# Designing a minibinder against aminodeoxychorismate lyase

The target is aminodeoxychorismate lyase from Clostridiales bacterium GWB2_37_7, or possibly one domain of it.

Target sequence: MTLDQVVILASIIEREAKWDKDRKTISAVFHNRLKKNMKLESCATVQYLLKDQKPDLTYEDLKVDSPYNTYMYAGLPIGPISSPGAKSIEAALYPDDVDYLFFFVSKDGSHIFSRTYEEHLNAQNKLK

Starting binder: SLRERYRRQFADARRLLAEAREIGDELLVRIAERILGFVEHLARIDGAGDVAEIVDEYRRVEGRRTLEELAANQ

This is the structural model for those sequences.
């Protein structure tokens, strides 16, 4: 990873993570998706494009055509979406060694991770 | 607004740089300096040139202080 890529990835981790304990695992998901040429699909990158913060993004919001929108294009966005802190930079450099590809946010802001889409759906359904 | 966003990003990057220098983490200093470069550049092209100039001035002042500190250790 280049220095610029570390900054950009860390800026996404900074906006996704509420708790320090999740940063390295969130980073692992993004690293794994990049290796597999999967879209990152980070809501934080779409929120960055909006003038007003929204609690719930619409389907139209996810389709905004911008090189920042990770729902539209694979890879890192064209630039950072925040100024990341030291812990998010550490997580970008040193992700957990896990094979997770999916996560969602629980009510307390912590993240729940899964390896497959089926596991992801099952985990979401259990929290209903 | 974009100006408020870039001002916040600038403040956060300044804090990171100060922390990195205090602990002596040279890699983190370089990363913080790169973040400041992103903020200056993006603010300028996004029409927040006033913020970009403030960031540029901060970076020049910080560079001068570093040289002065090295000279003072003679």
């Amino acid at each position: 990873m280049t220095l610029d890529q570390v900054v950009i990835l860390a800026s996404i981790i900074e906006r996704e993570a509420k708790w320090d304990k999740d940063r390295k695992t969130i980073s692992a998901v993004f690293h794994n998706r990049l290796k597999k040429n999967m879209k990152l699909e980070s809501c934080a990158t779409v929120q960055y494009l909006l003038k007003d913060q929204k609690p719930d993004l619409t389907y139209e919001d996810l389709k905004v055509d911008s090189p920042y929108n990770t729902y539209m294009y694979a890879g890192l966005p064209i630039g950072p979406i925040s100024s990341p802190g030291a812990k998010s930079i550490e997580a970008a450099l040193y992700p957990d060694d896990v094979d997770y590809l999916f996560f969602f946010v629980s009510k307390d802001g912590s993240h729940i991770f899964s390896r497959t889409y089926e596991e992801h759906l099952n985990a979401q359904n259990k929290l209903k | 607004s974009l100006r408020e966003r870039y001002r916040r990003q600038f403040a956060d990057a300044r804090r990171l740089l100060a922390e990195a220098r205090e602990i002596g983490d040279e890699l983190l200093v370089r990363i913080a300096e790169r973040i400041l470069g992103f903020v200056e550049h993006l603010a300028r092209i996004d029409g927040a040139g006033d913020v970009a100039e403030i960031v540029d001035e901060y970076r020049r002042v910080e560079g001068r202080r570093t040289l002065e500190e090295l000279a003072a250790n003679q």

Every structure and binding outcome here is a computed prediction, not a measurement.

## Helix 1 beside target S83 and A86

Binder L16, in helix 1, rests against target A86. Is the L16->V mutant predicted to improve on the starting design, our first incumbent?

Result: No, it is a step backward. The complex cannot be modelled with confidence. Valine is shorter and less comfortable in a helix, so it may fail to reach the small alanine.

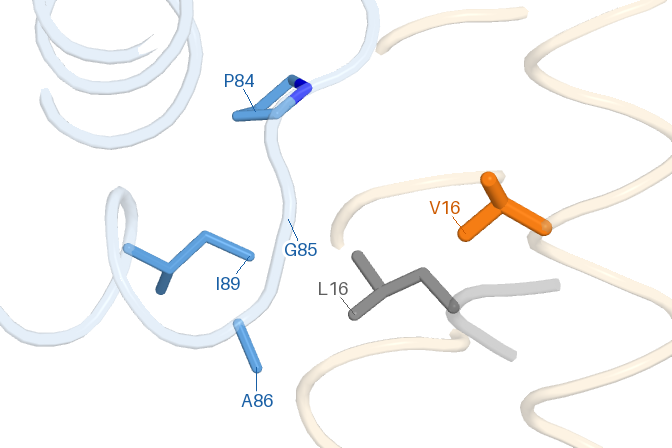
L16->V near target P84, G85, A86 and I89, with the old side chain gray, the new one orange and target residues blue. Dashes in these pictures mark polar contacts in a single prediction; the discussion ignores those that don't recur across predictions.

Binder D12, also in helix 1, only grazes target S83. Does D12->N help or hurt predicted binding?

Result: It helps, and the mutant becomes the incumbent. N12 grazes S83 just as aspartate did, so contacts do not explain the gain. Removing a charge at the interface's edge may contribute.

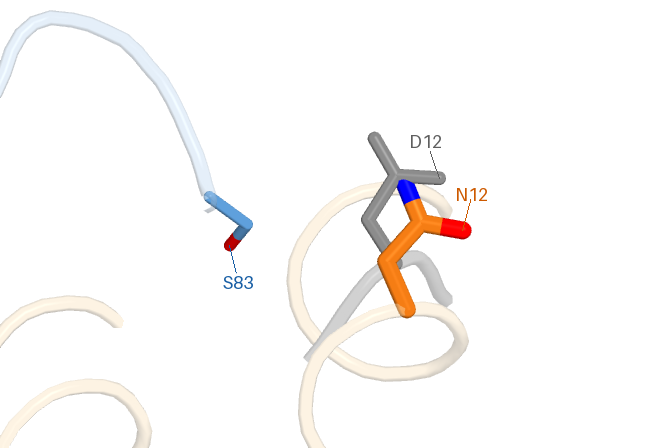
D12->N beside target S83.

## Helix 2 along the target's first helix

Binder F38, in helix 2, lies against target D4, V7, I8 and P80. Does F38->P bring stronger predicted binding than the incumbent's?

Result: No, it weakens sharply, and no reliable binding arrangement emerges. Proline removes a broad aromatic surface and probably disrupts the helix too.

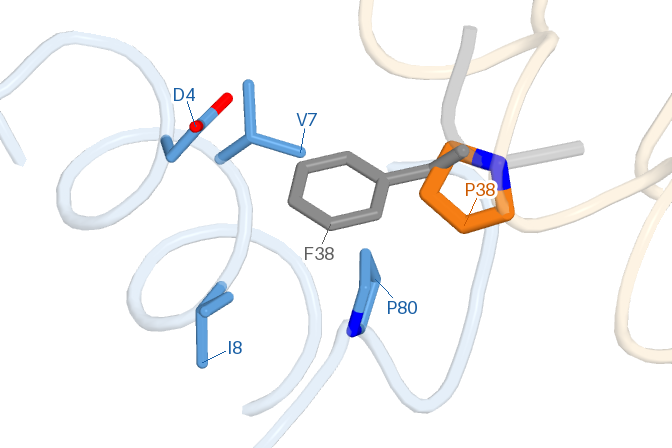
F38->P among target D4, V7, I8 and P80.

Binder L27, earlier in helix 2, brushes target L3 and L93. Is L27->N expected to be an improvement?

Result: No, it is a large step backward, and the binder's placement becomes uncertain. Even a light contact may matter: a polar amide is probably a poor neighbour for these leucines.

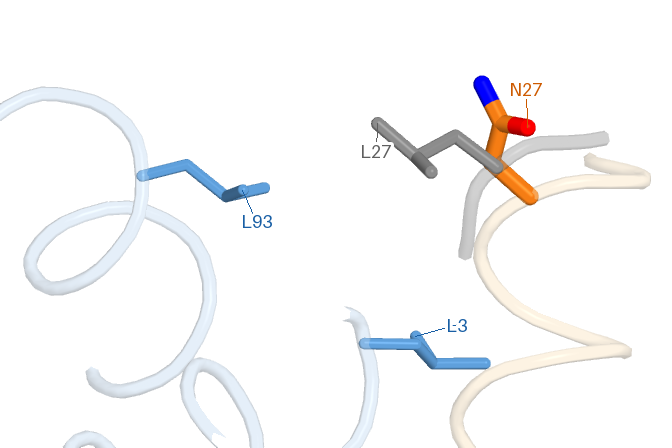
L27->N near target L3 and L93.

Binder R34, in helix 2, leans on target L3 and forms a salt bridge with target D4. Does R34->F help or hurt in the prediction?

Result: It hurts badly, leaving no trustworthy model of the complex. Phenylalanine could cover a hydrophobic surface but cannot pair with the charge of D4, which is the likely problem.

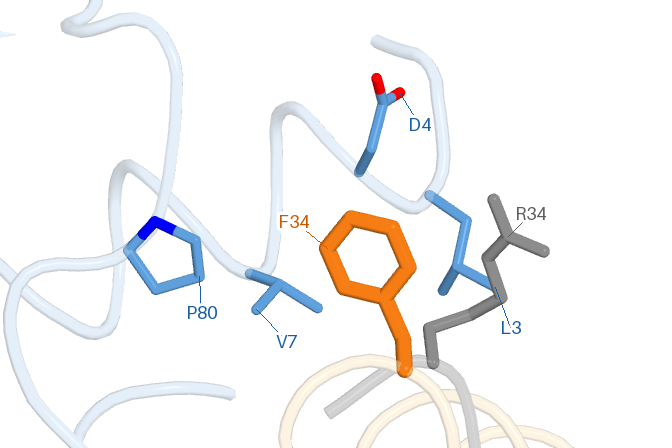
R34->F near target L3, D4, V7 and P80.

## Both helices around the target's P80 to P84 loop

Binder Q9, in helix 1, sits against target S82 and S83, with a backbone hydrogen bond to S83. Does Q9->S strengthen modelled binding?

Result: No, it weakens greatly, and the binder has no dependable position. Serine is probably too short to cover the loop as glutamine does.

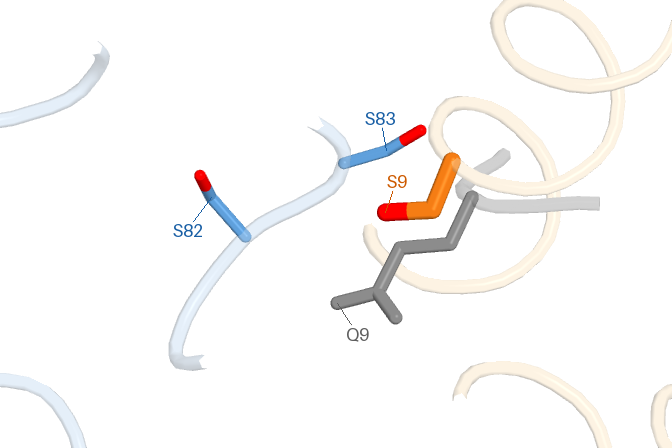
Q9->S beside target S82 and S83.

Return to binder L16 and its contact with target A86. Is L16->F predicted to improve on the incumbent?

Result: No, it falls far behind, without a convincing bound structure. The ring may crowd this spot. Since smaller valine also loses, the site seems to select for leucine's shape as well as hydrophobicity.

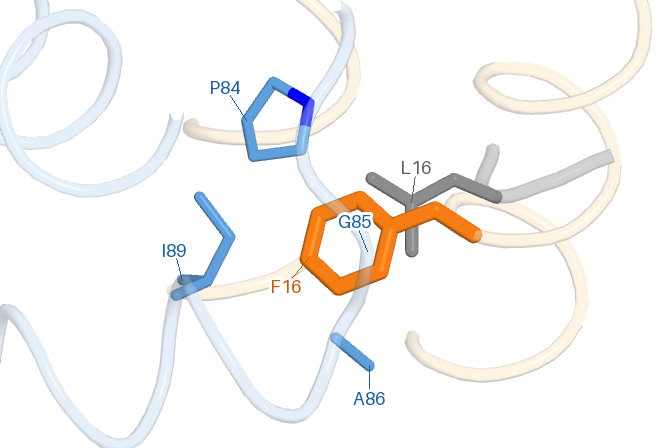
L16->F near target P84, G85, A86 and I89.

Binder V39, in helix 2, makes only glancing contact with target S83. Does V39->E help or hurt the computed interaction?

Result: It hurts severely, and the docking becomes unreliable. So faint a contact explains little, but glutamate may bring a charge into a sheltered place with nothing to balance it.

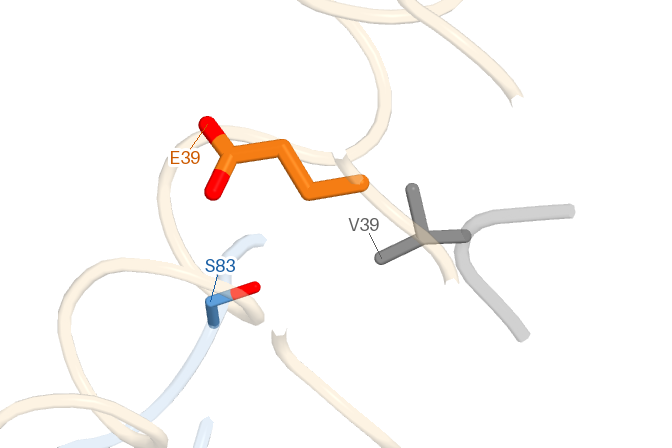
V39->E near target S83, with the mutant overlaid on the earlier design's pose.

Consider again binder R34, which touches target L3 and pairs with target D4. Does R34->Q give stronger predicted binding?

Result: No, it gives much weaker binding and no credible arrangement. Glutamine can hydrogen bond, but it is shorter and neutral. With both an aromatic and a polar replacement losing, arginine's charge and reach probably matter.

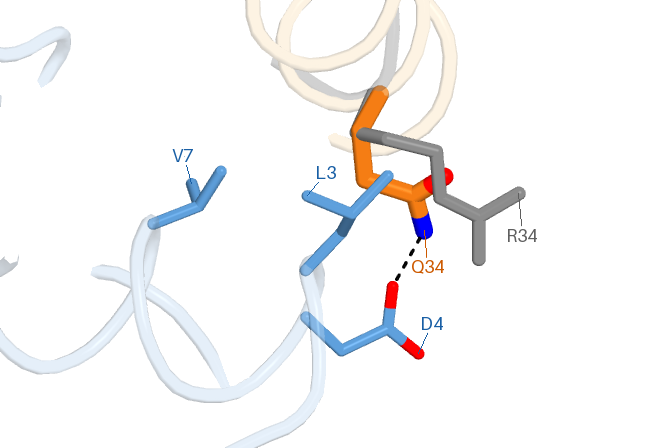
R34->Q near target L3, D4 and V7.

Binder A13, in helix 1, just touches target S83. Is the A13->E mutant computed to be an improvement?

Result: No, it is a major setback, and the complex is no longer confidently placed. An alanine this close to the loop may leave little room for a long, charged side chain.

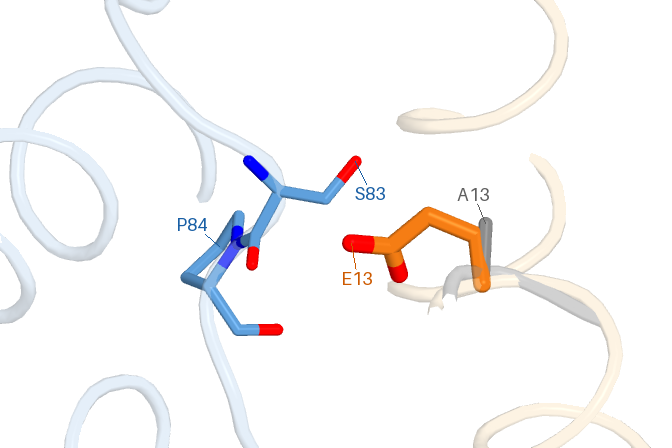
A13->E near target S83 and P84, with the mutant overlaid on the earlier design's pose.

Binder F38 still covers target D4, V7, I8 and P80. Does F38->L help or hurt predicted binding?

Result: It hurts greatly, with no well-defined binding mode. Leucine is hydrophobic and suits a helix, so helix disruption alone is unlikely to explain both losses here. The patch seems to need the broad, flat ring.

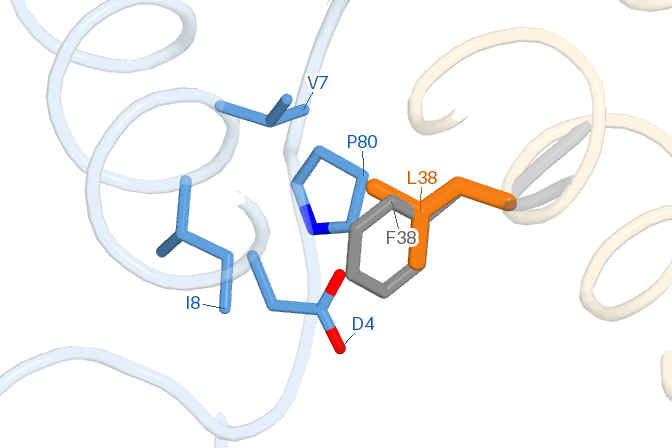
F38->L among target D4, V7, I8 and P80.

## The start of helix 2

Binder L28 nestles against target I89. Does L28->I bring stronger modelled binding than the incumbent's?

Result: No, it weakens markedly. I28 only skims target I89 and L93. The two side chains are isomers, but isoleucine branches nearer the backbone, which probably puts its bulk where it meets I89 less well.

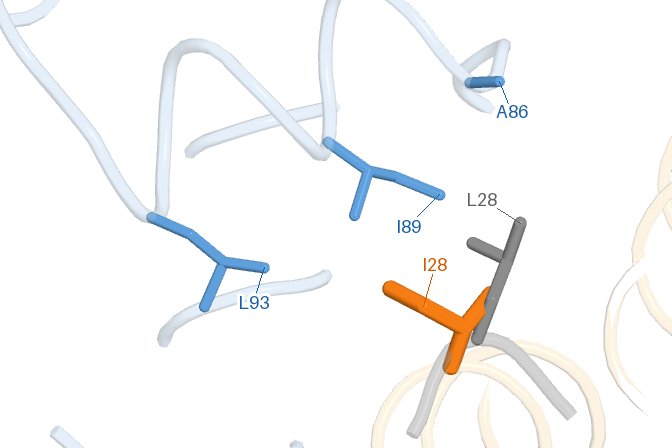
L28->I near target A86, I89 and L93.

Binder R30 lies against target L3. Is R30->L predicted to improve on the incumbent?

Result: Yes, it is an improvement, and the new incumbent carries D12->N + R30->L. L30 touches L3 only lightly, so closer packing is not the explanation. A neutral, helix-friendly residue may simply suit this hydrophobic edge better.

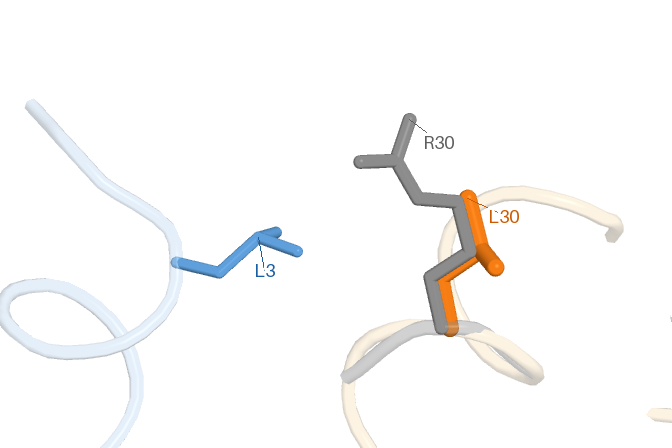
R30->L beside target L3.

## Helix 1 near target Y48, and the outlying helix 3

In this incumbent, binder Q9 rests on target S83 and keeps its backbone hydrogen bond there. Does Q9->T help or hurt in the prediction?

Result: It hurts badly, and the binder finds no secure placement. Like serine, threonine probably lacks the length to lie along the loop.

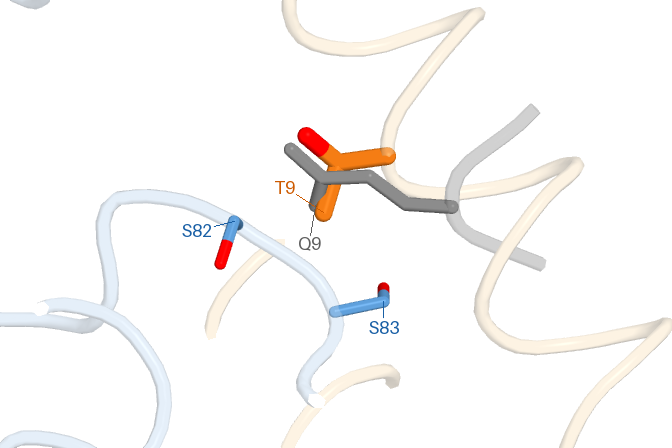
Q9->T beside target S82 and S83.

Stay with binder Q9 and its contact with target S83. Does Q9->W strengthen predicted binding?

Result: Yes, by a large margin, and W9 joins N12 and L30 in the incumbent. The indole spreads across target Y48, P80, I81, S82 and S83, while the backbone hydrogen bond persists. It probably fills space that the smaller residues leave open.

Elsewhere, binder R5 gains a hydrogen bond to target Y48, and binder L27 and I31 settle against target L93. Binder I35 gives up target S83, and binder R34 loses packing against target D4 and V7 but keeps its salt bridge.

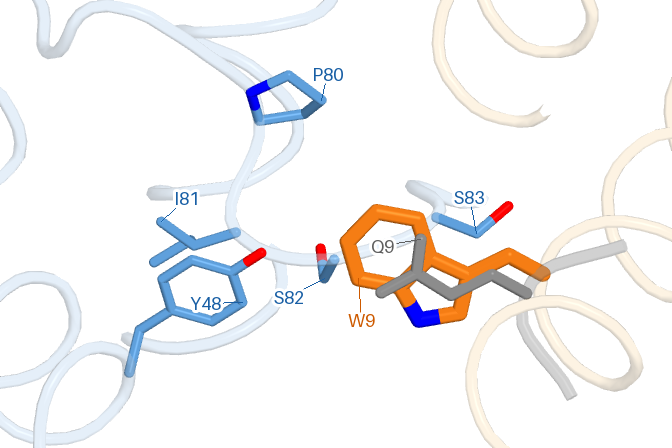
Q9->W among target Y48, P80, I81, S82 and S83.

Binder E53, in helix 3, has no consistent contact with the target. Is E53->D expected to be an improvement?

Result: No, the two are roughly equal, and the incumbent keeps E53. D53 makes no lasting contact either. Preserving the charge at a position away from the interface plausibly changes little.

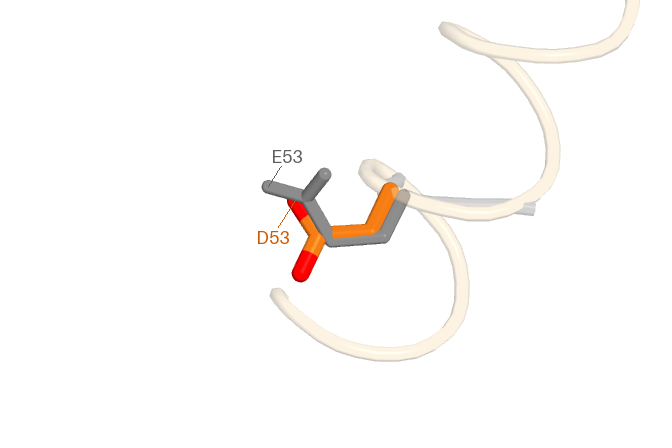
E53->D, with no target residue near enough to draw.

Binder W9 now spans target Y48 and the loop from P80 to S83. Does W9->F help or hurt modelled binding?

Result: It hurts greatly. F9 keeps the loop contacts and the backbone hydrogen bond, but loses Y48, and the binder shifts. Binder L16 now meets target I89, binder I23 meets target A86, and binder D25 hydrogen bonds to target Y94. Meanwhile binder R34 loses target L3 and its salt bridge with D4, and binder I35 leaves target V7. The smaller ring seems unable to bridge the loop and Y48, and the new contacts apparently do not compensate.

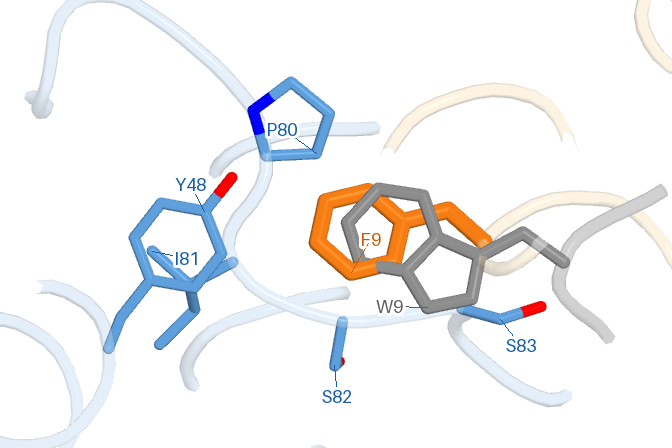
W9->F among target Y48, P80, I81, S82 and S83.

Binder Y6, in helix 1, is only lightly in touch with target Y48. Does Y6->S bring stronger predicted binding?

Result: No, it weakens sharply, and the incumbent stays. S6 has no stable target contact, and the binder moves. Binder R5 and W9 both lose target Y48, while binder L16 picks up target G85 and I89, and binder I23 reaches target A86. Y6 may therefore act indirectly, supporting the neighbours that hold Y48.

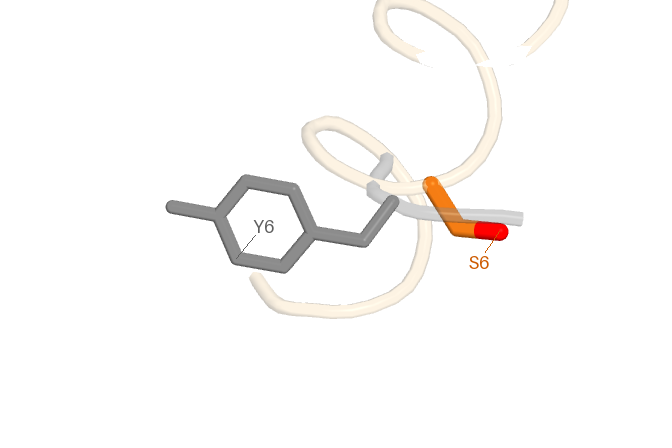
Y6->S, with the old binder overlaid on the new pose and no target residue near enough to draw.

## The whole interface

The best design carries Q9->W + D12->N + R30->L. It is predicted to bind far better than the starting design, through a confidently modelled interface.

Final binder: SLRERYRRWFANARRLLAEAREIGDELLVLIAERILGFVEHLARIDGAGDVAEIVDEYRRVEGRRTLEELAANQ

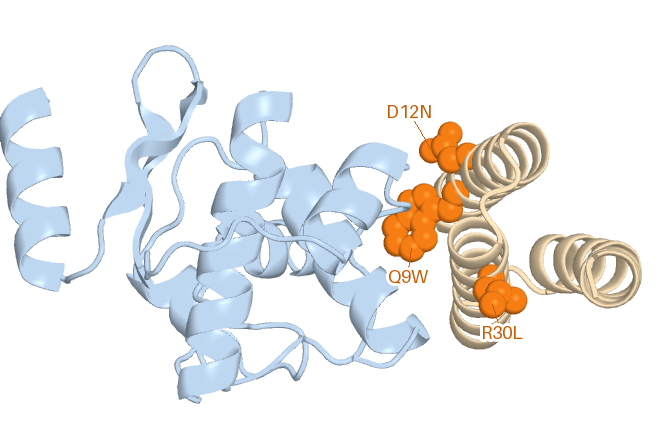
The final complex, with the target pale blue, the binder pale orange and the side chains that differ from the start as orange spheres.

What does this target want from a binder? On helix 1, the predictions favor tryptophan at position 9, large enough to join the target's loop to its Y48. Binder R5 packs and hydrogen bonds against that tyrosine, with Y6 apparently in support. Position 16 does best with leucine against target A86.

On helix 2, they favor a hydrophobic face: binder L27, L28 and I31 over target I89 and L93, binder I35 on target V7 and P84, and binder L42 on target P80. Position 38 wants phenylalanine across target D4, V7, I8 and P80, and position 34 wants arginine to pair with D4. At the edges, neutral N12 and L30 are preferred to the original charged residues.

The predictions argue against short side chains at binder positions 6 and 9, glutamate at 13 or 39, asparagine at 27, proline at 38 and loss of the charge at 34. They also discourage seemingly mild substitutions at 9, 16, 28 and 38, where size and shape appear to count as much as chemical class.